User: How does this 94-residue minibinder sit on its target, an archaeal CMP/dCMP-type deaminase domain-containing protein?

Target: MSQQFLAWVAVSMGKIERPSLESLIMDFAMSLTRRATCKRAQFSCVVTSEDMTQIYGFGYNGTARGFSHDDCKFDQPGNCQCVHAEQNALIKVRVNDPRKVVFVTGQPCVTCAKLIINSGASKVYYRSAYRSDEGLELFKKAGVEIERV

Starting binder: GIERAYRRVEMQIMATMTIMLARLRIIRRNLGYDKKLVRREKRLLRANIRKLQRLLRKFAKIVKKVNPKLRKEGRALIRMSNRLIKFANRIIAQ

The two are predicted to dock like this:
Amino acid sequence: MSQQFLAWVAVSMGKIERPSLESLIMDFAMSLTRRATCKRAQFSCVVTSEDMTQIYGFGYNGTARGFSHDDCKFDQPGNCQCVHAEQNALIKVRVNDPRKVVFVTGQPCVTCAKLIINSGASKVYYRSAYRSDEGLELFKKAGVEIERV
Amino acid sequence: GIERAYRRVEMQIMATMTIMLARLRIIRRNLGYDKKLVRREKRLLRANIRKLQRLLRKFAKIVKKVNPKLRKEGRALIRMSNRLIKFANRIIAQ
């Protein structure tokens, strides 16, 4: 039997007893998804400082201000009028920090991954892996760390 | 042989502990948010604790009969399992 297994159990109990900042911030992001206005999919994004002690901004997917989902034809792919959670979060960030940490409840699309890279992100945490890995591949090429949490 | 029995029970113990840690993560993440899920996971975790305790009683007898290297490793697994049970019971009480 491996000493690695016993160490893993001990570390796991410690993390459950005192959760990491990244797991707590991801739990906050998961709670934010309940604010998303789209009935098809609910996502959120949180942007923090490198040490994760400052929240620079957050967002969830929804229509632009003054628009409703009444005209959303959810039965046709690509007819969503939502601004993506990542986009809504990034426009709220007022600091020029080149080492931001970004939390996404679902893997970002290619467009949002490019926006995250250009925003100065050093690391991306994600929870759901429902999408293709195209966005994650962009992070790897750009030298942005990736971790599922 | 005794070594085969050791490995079989060892595997069952490790699998049960892995399941228990997964349930503990779910309970901790959802405490105060999803009462139905937390209640269900606590119930299942209690069943996992009972299974682990049965396996440990069986394993302790086997550990006494194996070579010194396996005995040392087996005792370490028993100690960690008891720590996990104590931890799990504390989380259930929350």

Reply: All structures and binding effects here are computed, not measured, and may be mistaken. On the binder's first helix, Met14, Met17, Thr18 and Leu21 cover a target patch that includes Phe5, Trp8 and Val9. Binder Arg25 hydrogen-bonds to target Ser12, and binder Arg28 to the backbone of target Ile16 and Glu17. The binder's third helix lies against target Leu6, Val9 and Met13. Each variant is compared with the parent, the best design so far.

User: Tell me whether the R7A+E10H+L24R variant gains or loses affinity for the target.

Reply: Neither; predicted affinity is about the same, so the parent stays. The binder shifts: its His10 hydrogen-bonds to target Ser2 and Arg35, replacing a bond to target Met1. Binder position 24 trades packing against target Ile16 for a bond to the target's Ser12 backbone. Binder Arg25 and Arg28 lose hydrogen bonds, perhaps cancelling the gains.

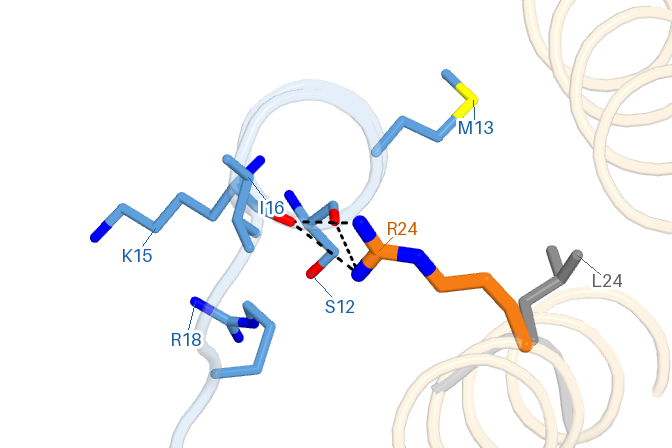
L24R near target Ser12, Met13 and Ile16, with the old side chain gray, the new one orange and target residues blue. Throughout, dashed lines are the polar contacts of just the one model drawn; the text counts only contacts that most of the models share.

User: Could R7H+R23H give the binder a tighter hold on the target?

Reply: Yes, a tighter hold is predicted, and this becomes the parent. Neither arginine made much contact, whereas binder His7 hydrogen-bonds to target Arg35 and binder His23 rests on target Thr53. The binder resettles with its Met11 against target Leu32, Phe58 and Tyr60. Removing positive charge near target Arg35 may make that hydrophobic patch easier to reach, though neither edit is tested alone.

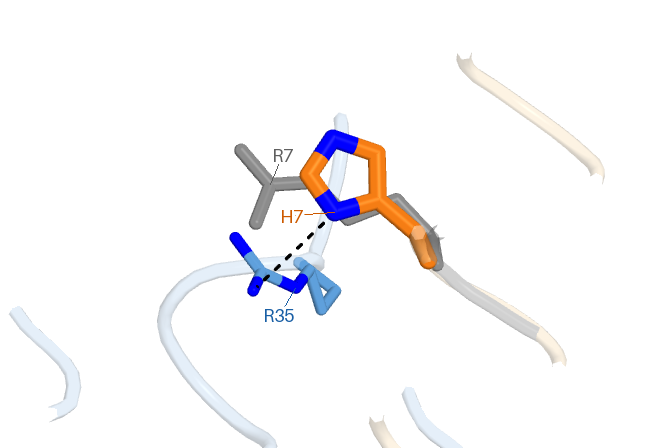
R7H beside target Arg35, with the old binder overlaid on the new pose.

User: Would you expect A22G+R29M to help this binder engage the target?

Reply: No, it is expected to hinder engagement greatly. Binder Gly22 loses alanine's contact with target Thr53, and binder Met29 cannot keep arginine's salt bridge to target Glu17. The binder shifts, losing contacts with target Arg35 and Leu32. Glycine may also destabilise the helix.

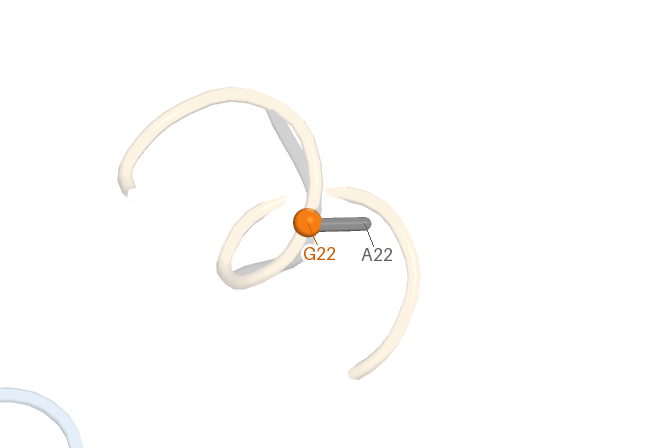
A22G, with no target residue near enough to draw.

User: Does M14F+A15L reduce the binder's affinity for the target?

Reply: Yes, it reduces predicted affinity. Binder Met14 and Ala15 both touch target Phe28 in the parent. In the shifted variant, binder Phe14 meets target Ser2 and Phe5, while binder Leu15 has no stable partner. The bulkier pair probably fits poorly around target Phe28.

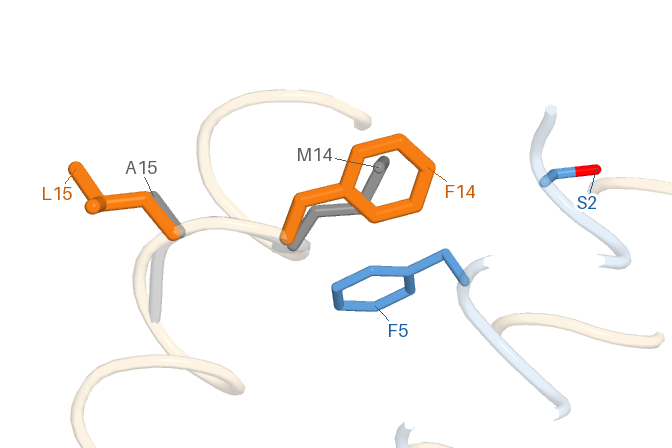
M14F+A15L with target Ser2 and Phe5.

User: Summarise the binding consequence of the M14L+R25K variant.

Reply: Greatly reduced binding is predicted. Binder Leu14 keeps target Phe5 but loses Phe28. The parent's Arg25 hydrogen-bonds to the target backbone at Ile16 and Pro19, whereas lysine merely leans on Ile16, and the pose changes. Arginine's broad, forked tip may bridge backbone groups in a way lysine cannot.

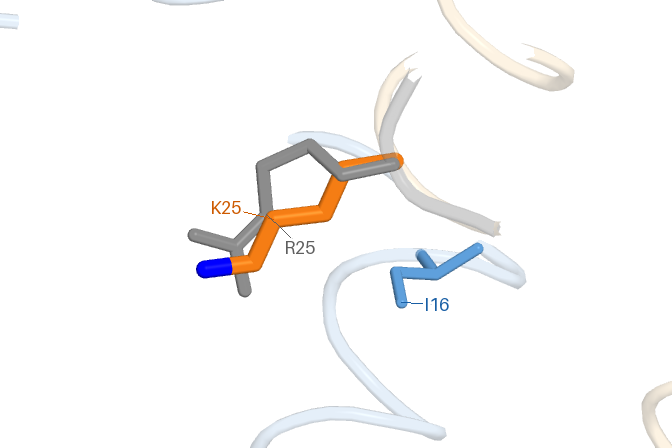
R25K beside target Ile16.

User: Does the M14K+R28Q variant gain or lose affinity?

Reply: It loses affinity in the prediction. Binder Lys14 gives up target Phe28, and binder Gln28 still touches target Ile16 but lacks arginine's bond to the target's Met13 backbone. Every replacement of binder Met14 has now come with a shifted pose and loss of its contact with target Phe28, suggesting that a flexible, nonpolar chain suits this spot.

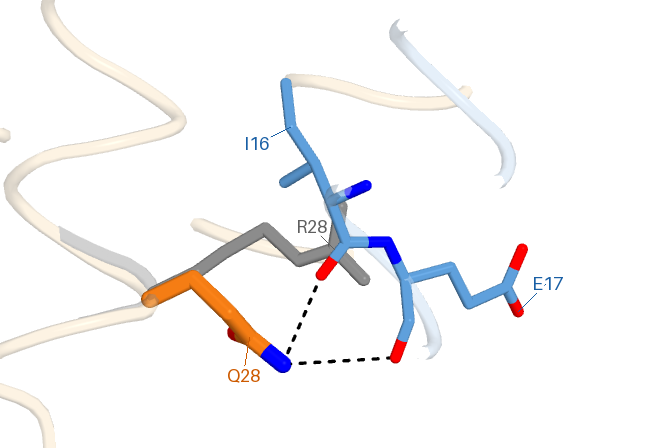
R28Q with target Ile16 and Glu17.

User: Could H7E+A15K tighten the binder's hold?

Reply: No, the modelled hold is looser. Binder Glu7 loses histidine's contact with target Arg35, binder Lys15 loses alanine's with target Phe28, and binder Met11 leaves its patch. A long, charged side chain facing an aromatic surface could displace the helix, but the two edits' effects cannot be separated here.

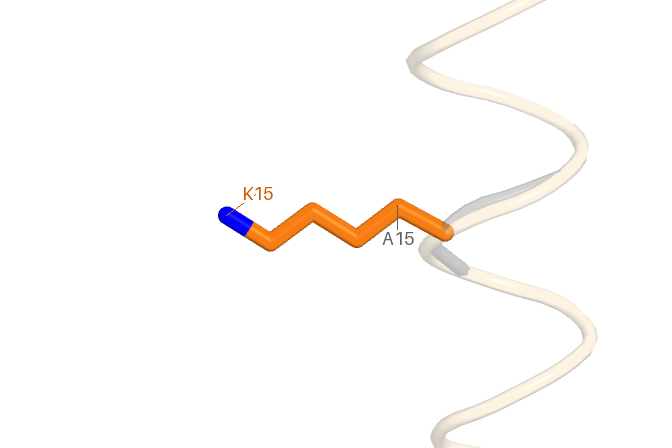
A15K, with no target residue within drawing range.

User: Would you expect A22V+L24A+F87Y to help engagement?

Reply: Yes, it is predicted to help, and all three edits pass into the parent. Binder Val22 keeps target Thr53 and also reaches target Leu21, plausibly filling a small hydrophobic space. Binder position 24 has no lasting contact before or after, and binder Tyr87 lies on target Met13 as phenylalanine did. Valine is thus the likeliest contributor, though it is not isolated.

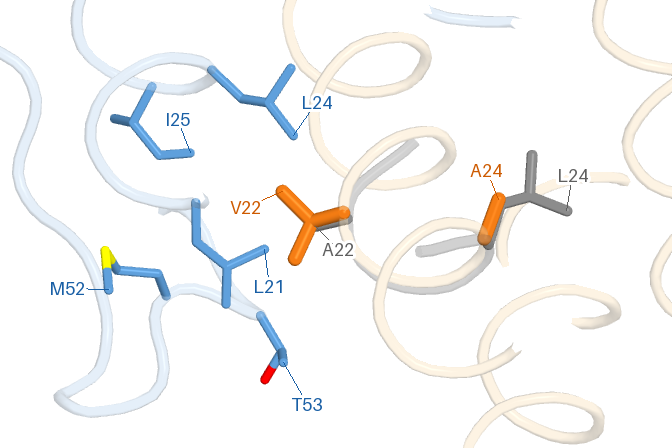
A22V+L24A with target Leu21, Leu24, Ile25, Met52 and Thr53.

User: Does H7E+E41Q reduce affinity for the target?

Reply: No, it raises computed affinity, making this the new parent. Binder Glu7 replaces histidine's hydrogen bond with a salt bridge to target Arg35, and binder Glu10 joins in. Binder position 41 only grazes target Thr53 either way. Charge pairing probably explains the gain, which suggests that A15K was the liability when it accompanied H7E.

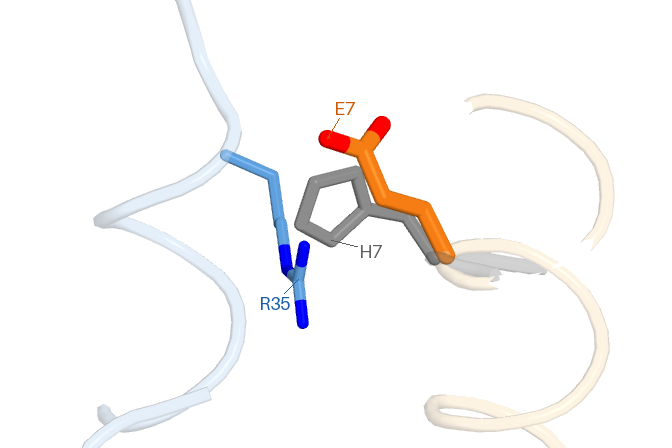
H7E beside target Arg35.

User: Summarise what I19R+V22M does to binding.

Reply: Predicted binding falls sharply, and the variant cannot be placed reliably on the target. In the parent, binder Ile19 covers target Thr53, Gln54 and Ile55, while binder Val22 nestles among target Leu21, Leu24 and Thr53. Added charge and length may overfill this region, but there are no dependable new contacts to confirm that.

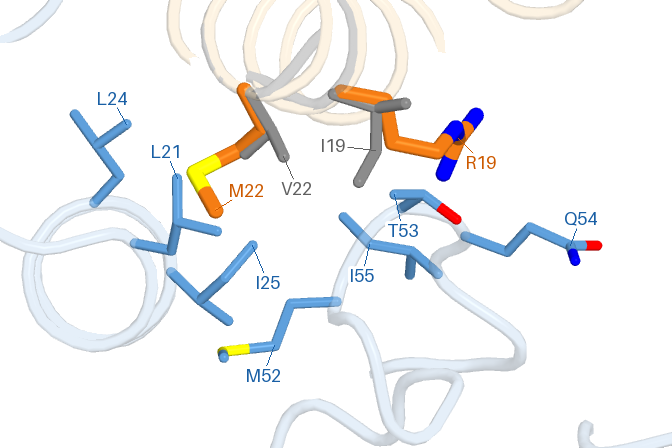
I19R+V22M overlaid on the parent's pose, with target Leu21, Leu24, Thr53, Gln54 and Ile55.

User: Tell me whether A15L+R40Y gains or loses affinity.

Reply: It loses a great deal of predicted affinity. Binder Leu15 keeps alanine's partners, target Phe28 and Phe58, and adds Ile55. However, binder Met11, Met14 and Ile19 lose target Tyr60, Phe28 and Gln54, respectively. Binder position 40 stays peripheral, brushing target Gln54 instead of Asp51. Leucine may act as a wedge, gaining contact at its neighbours' expense.

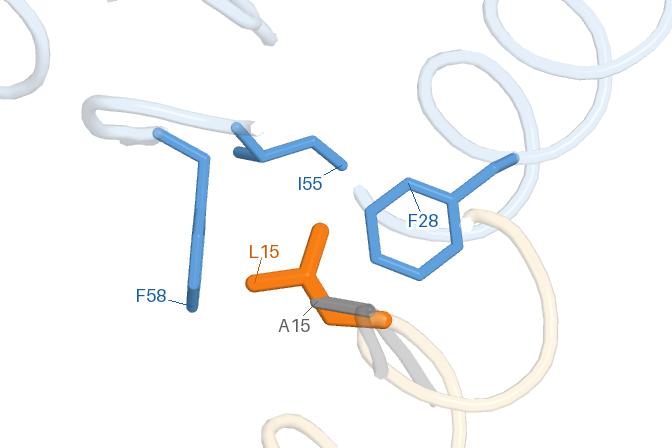
A15L among target Phe28, Ile55 and Phe58.

User: Could R40N+L84V give a tighter hold?

Reply: No, the predicted hold stays similar, and the parent is kept. Binder Asn40 drops a marginal contact with target Asp51, and binder Val84 meets target Met13 just as leucine does. A smaller hydrophobic side chain seems adequate there.

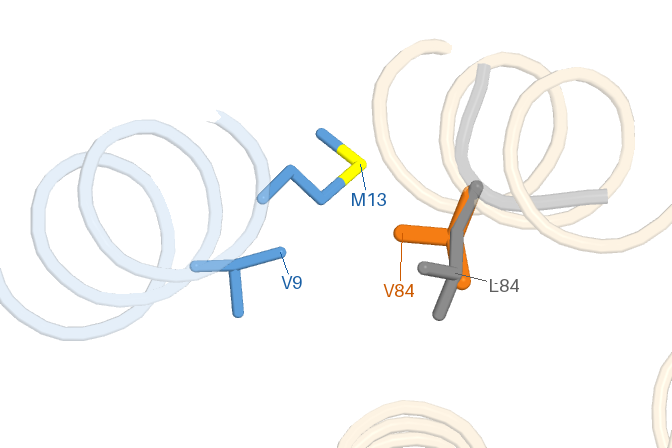
L84V with target Val9 and Met13.

User: Would you expect T18Y+R29Y+R83I to help the binder engage?

Reply: No, it is expected to hinder engagement severely, and no trustworthy pose emerges. The parent's Thr18 sits against target Phe28, while the parent's Arg29 and Arg83 only skim the target. A large ring replacing threonine in the middle of the interface is a plausible cause, although the other edits could contribute.

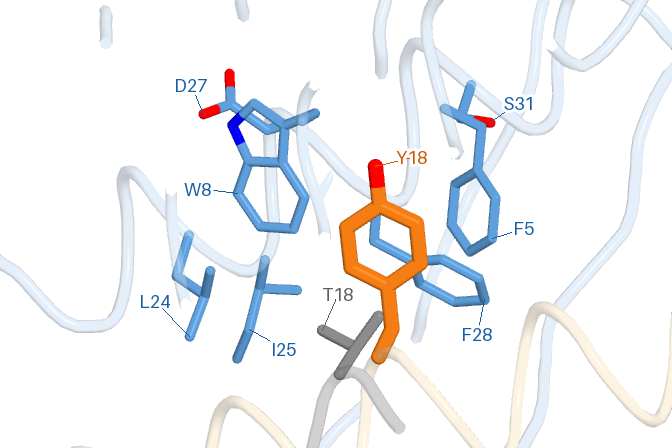
T18Y with target Phe5, Trp8, Leu24 and Phe28.

User: Does Q12M+V22L reduce the binder's affinity?

Reply: Yes, computed affinity drops steeply, and the binder's placement becomes uncertain. The parent's Gln12 hardly reaches target Phe58, but its Val22 fits against target Leu21, Leu24 and Thr53. Together with the methionine variant, this suggests that the space accepts valine but little more.

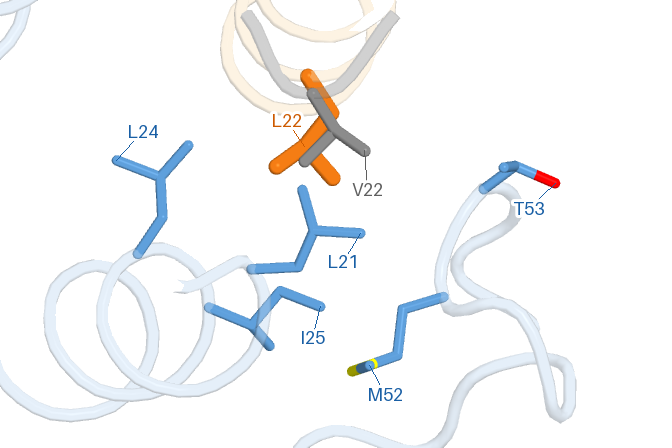
V22L with target Leu21, Leu24, Ile25, Met52 and Thr53.

User: Summarise the binding consequence of R40Q+L77Y.

Reply: Essentially unaltered binding is predicted, so the parent remains. Binder Tyr77 keeps leucine's contact with target Leu6 and adds target Ser2 and Phe5, while binder Glu73 gains a hydrogen bond to that serine. Binder Gln40 loses only a faint contact with target Asp51. The contacts do not explain why the additions bring no benefit.

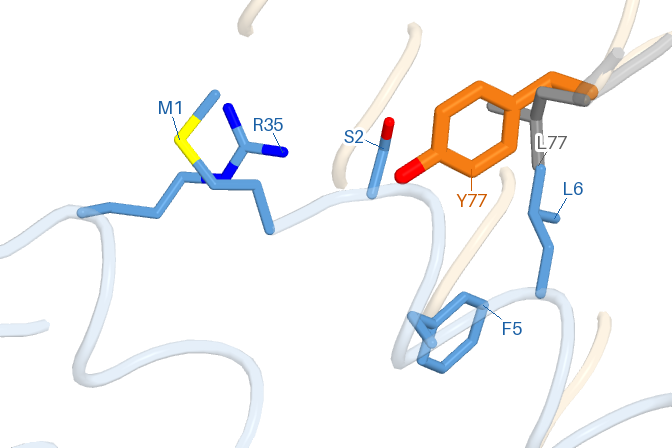
L77Y with target Ser2, Phe5 and Leu6.

User: Does the A15F+Q41M variant gain or lose affinity?

Reply: It loses heavily in predicted affinity. Binder Phe15 reaches target Ile55 as well as Phe28 and Phe58, and binder Met41 settles on target Thr53, which glutamine only grazed. Yet binder Met14 loses target Phe28, and binder Ile19 loses target Thr53 and Gln54. Bulk at binder position 15 again appears to disrupt the surrounding packing.

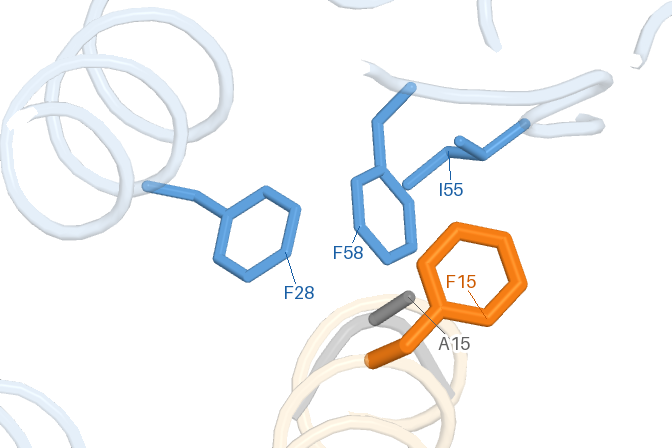
A15F among target Phe28, Ile55 and Phe58.

User: Could L21H+H23T give the binder a tighter hold?

Reply: No, the modelled hold is similar, and the edits are not kept. Binder His21 retains target Val9 and Ser12 but loses Trp8 and Met13, and binder Thr23 mostly withdraws from target Thr53. New packing of binder Val22 against target Met52, and binder Leu44 against target Thr53, may compensate.

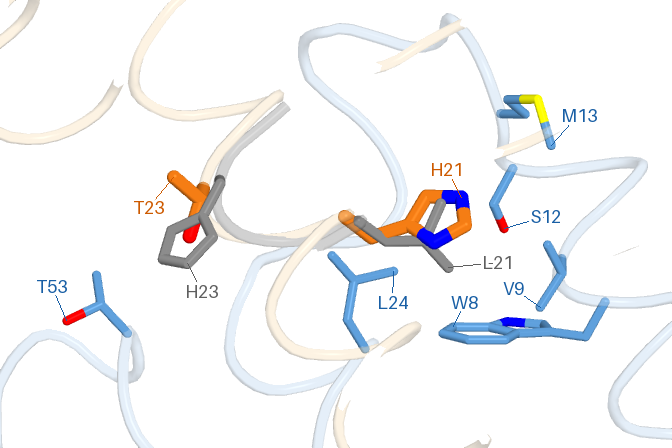
L21H+H23T with target Trp8, Val9, Ser12, Met13 and Thr53.

User: Which design comes out best, and what does this target want from a binder?

Reply: The best carries R7E+A22V+R23H+L24A+E41Q+F87Y. It is predicted to bind far better than the start, with a confidently modelled interface.

Final binder: GIERAYERVEMQIMATMTIMLVHARIIRRNLGYDKKLVRRQKRLLRANIRKLQRLLRKFAKIVKKVNPKLRKEGRALIRMSNRLIKYANRIIAQ

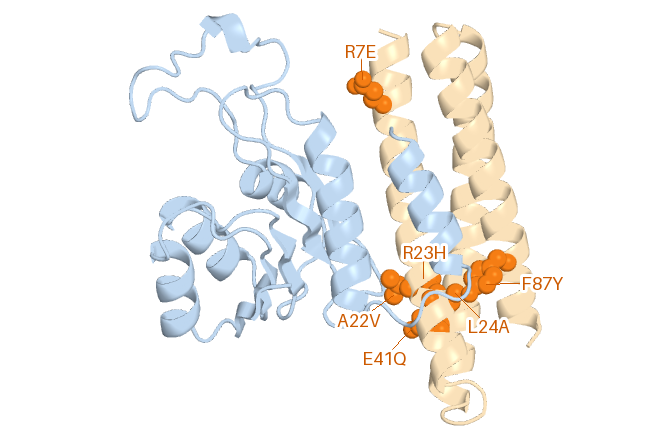
The final complex, with the target pale blue, the binder pale orange and side chains that differ from the start as orange spheres.

The predictions favor a closely fitted, largely hydrophobic face on the binder's first helix. Binder Met11 covers target Leu32, Phe58 and Tyr60, binder Met14 spans target Phe5 and Phe28, and binder Ile19 lies along target Thr53 to Ile55. Between them, modest size seems best: binder Ala15 and Thr18 against target Phe28, and binder Val22 against target Leu21, Leu24 and Thr53.

Polar contacts flank this face. The binder's acidic Glu7 and Glu10 pair with target Arg35, and binder Arg25 bonds to the target's Pro19 backbone. On the third helix, binder Leu77, Met80, Leu84 and Tyr87 add hydrophobic cover from target Leu6 to Met13. Binder positions 21, 23, 40, 77 and 84 tolerate some change.

Since edits always come in combination, advice on single positions is inferred. On the binder, the predictions disfavor positive charge facing target Arg35, replacing Met14 or Arg25, bulk at 15 or 18, positive charge at 15 or 19, and either glycine or a side chain longer than valine at 22. They favor side chains that fit while leaving their neighbours' contacts intact.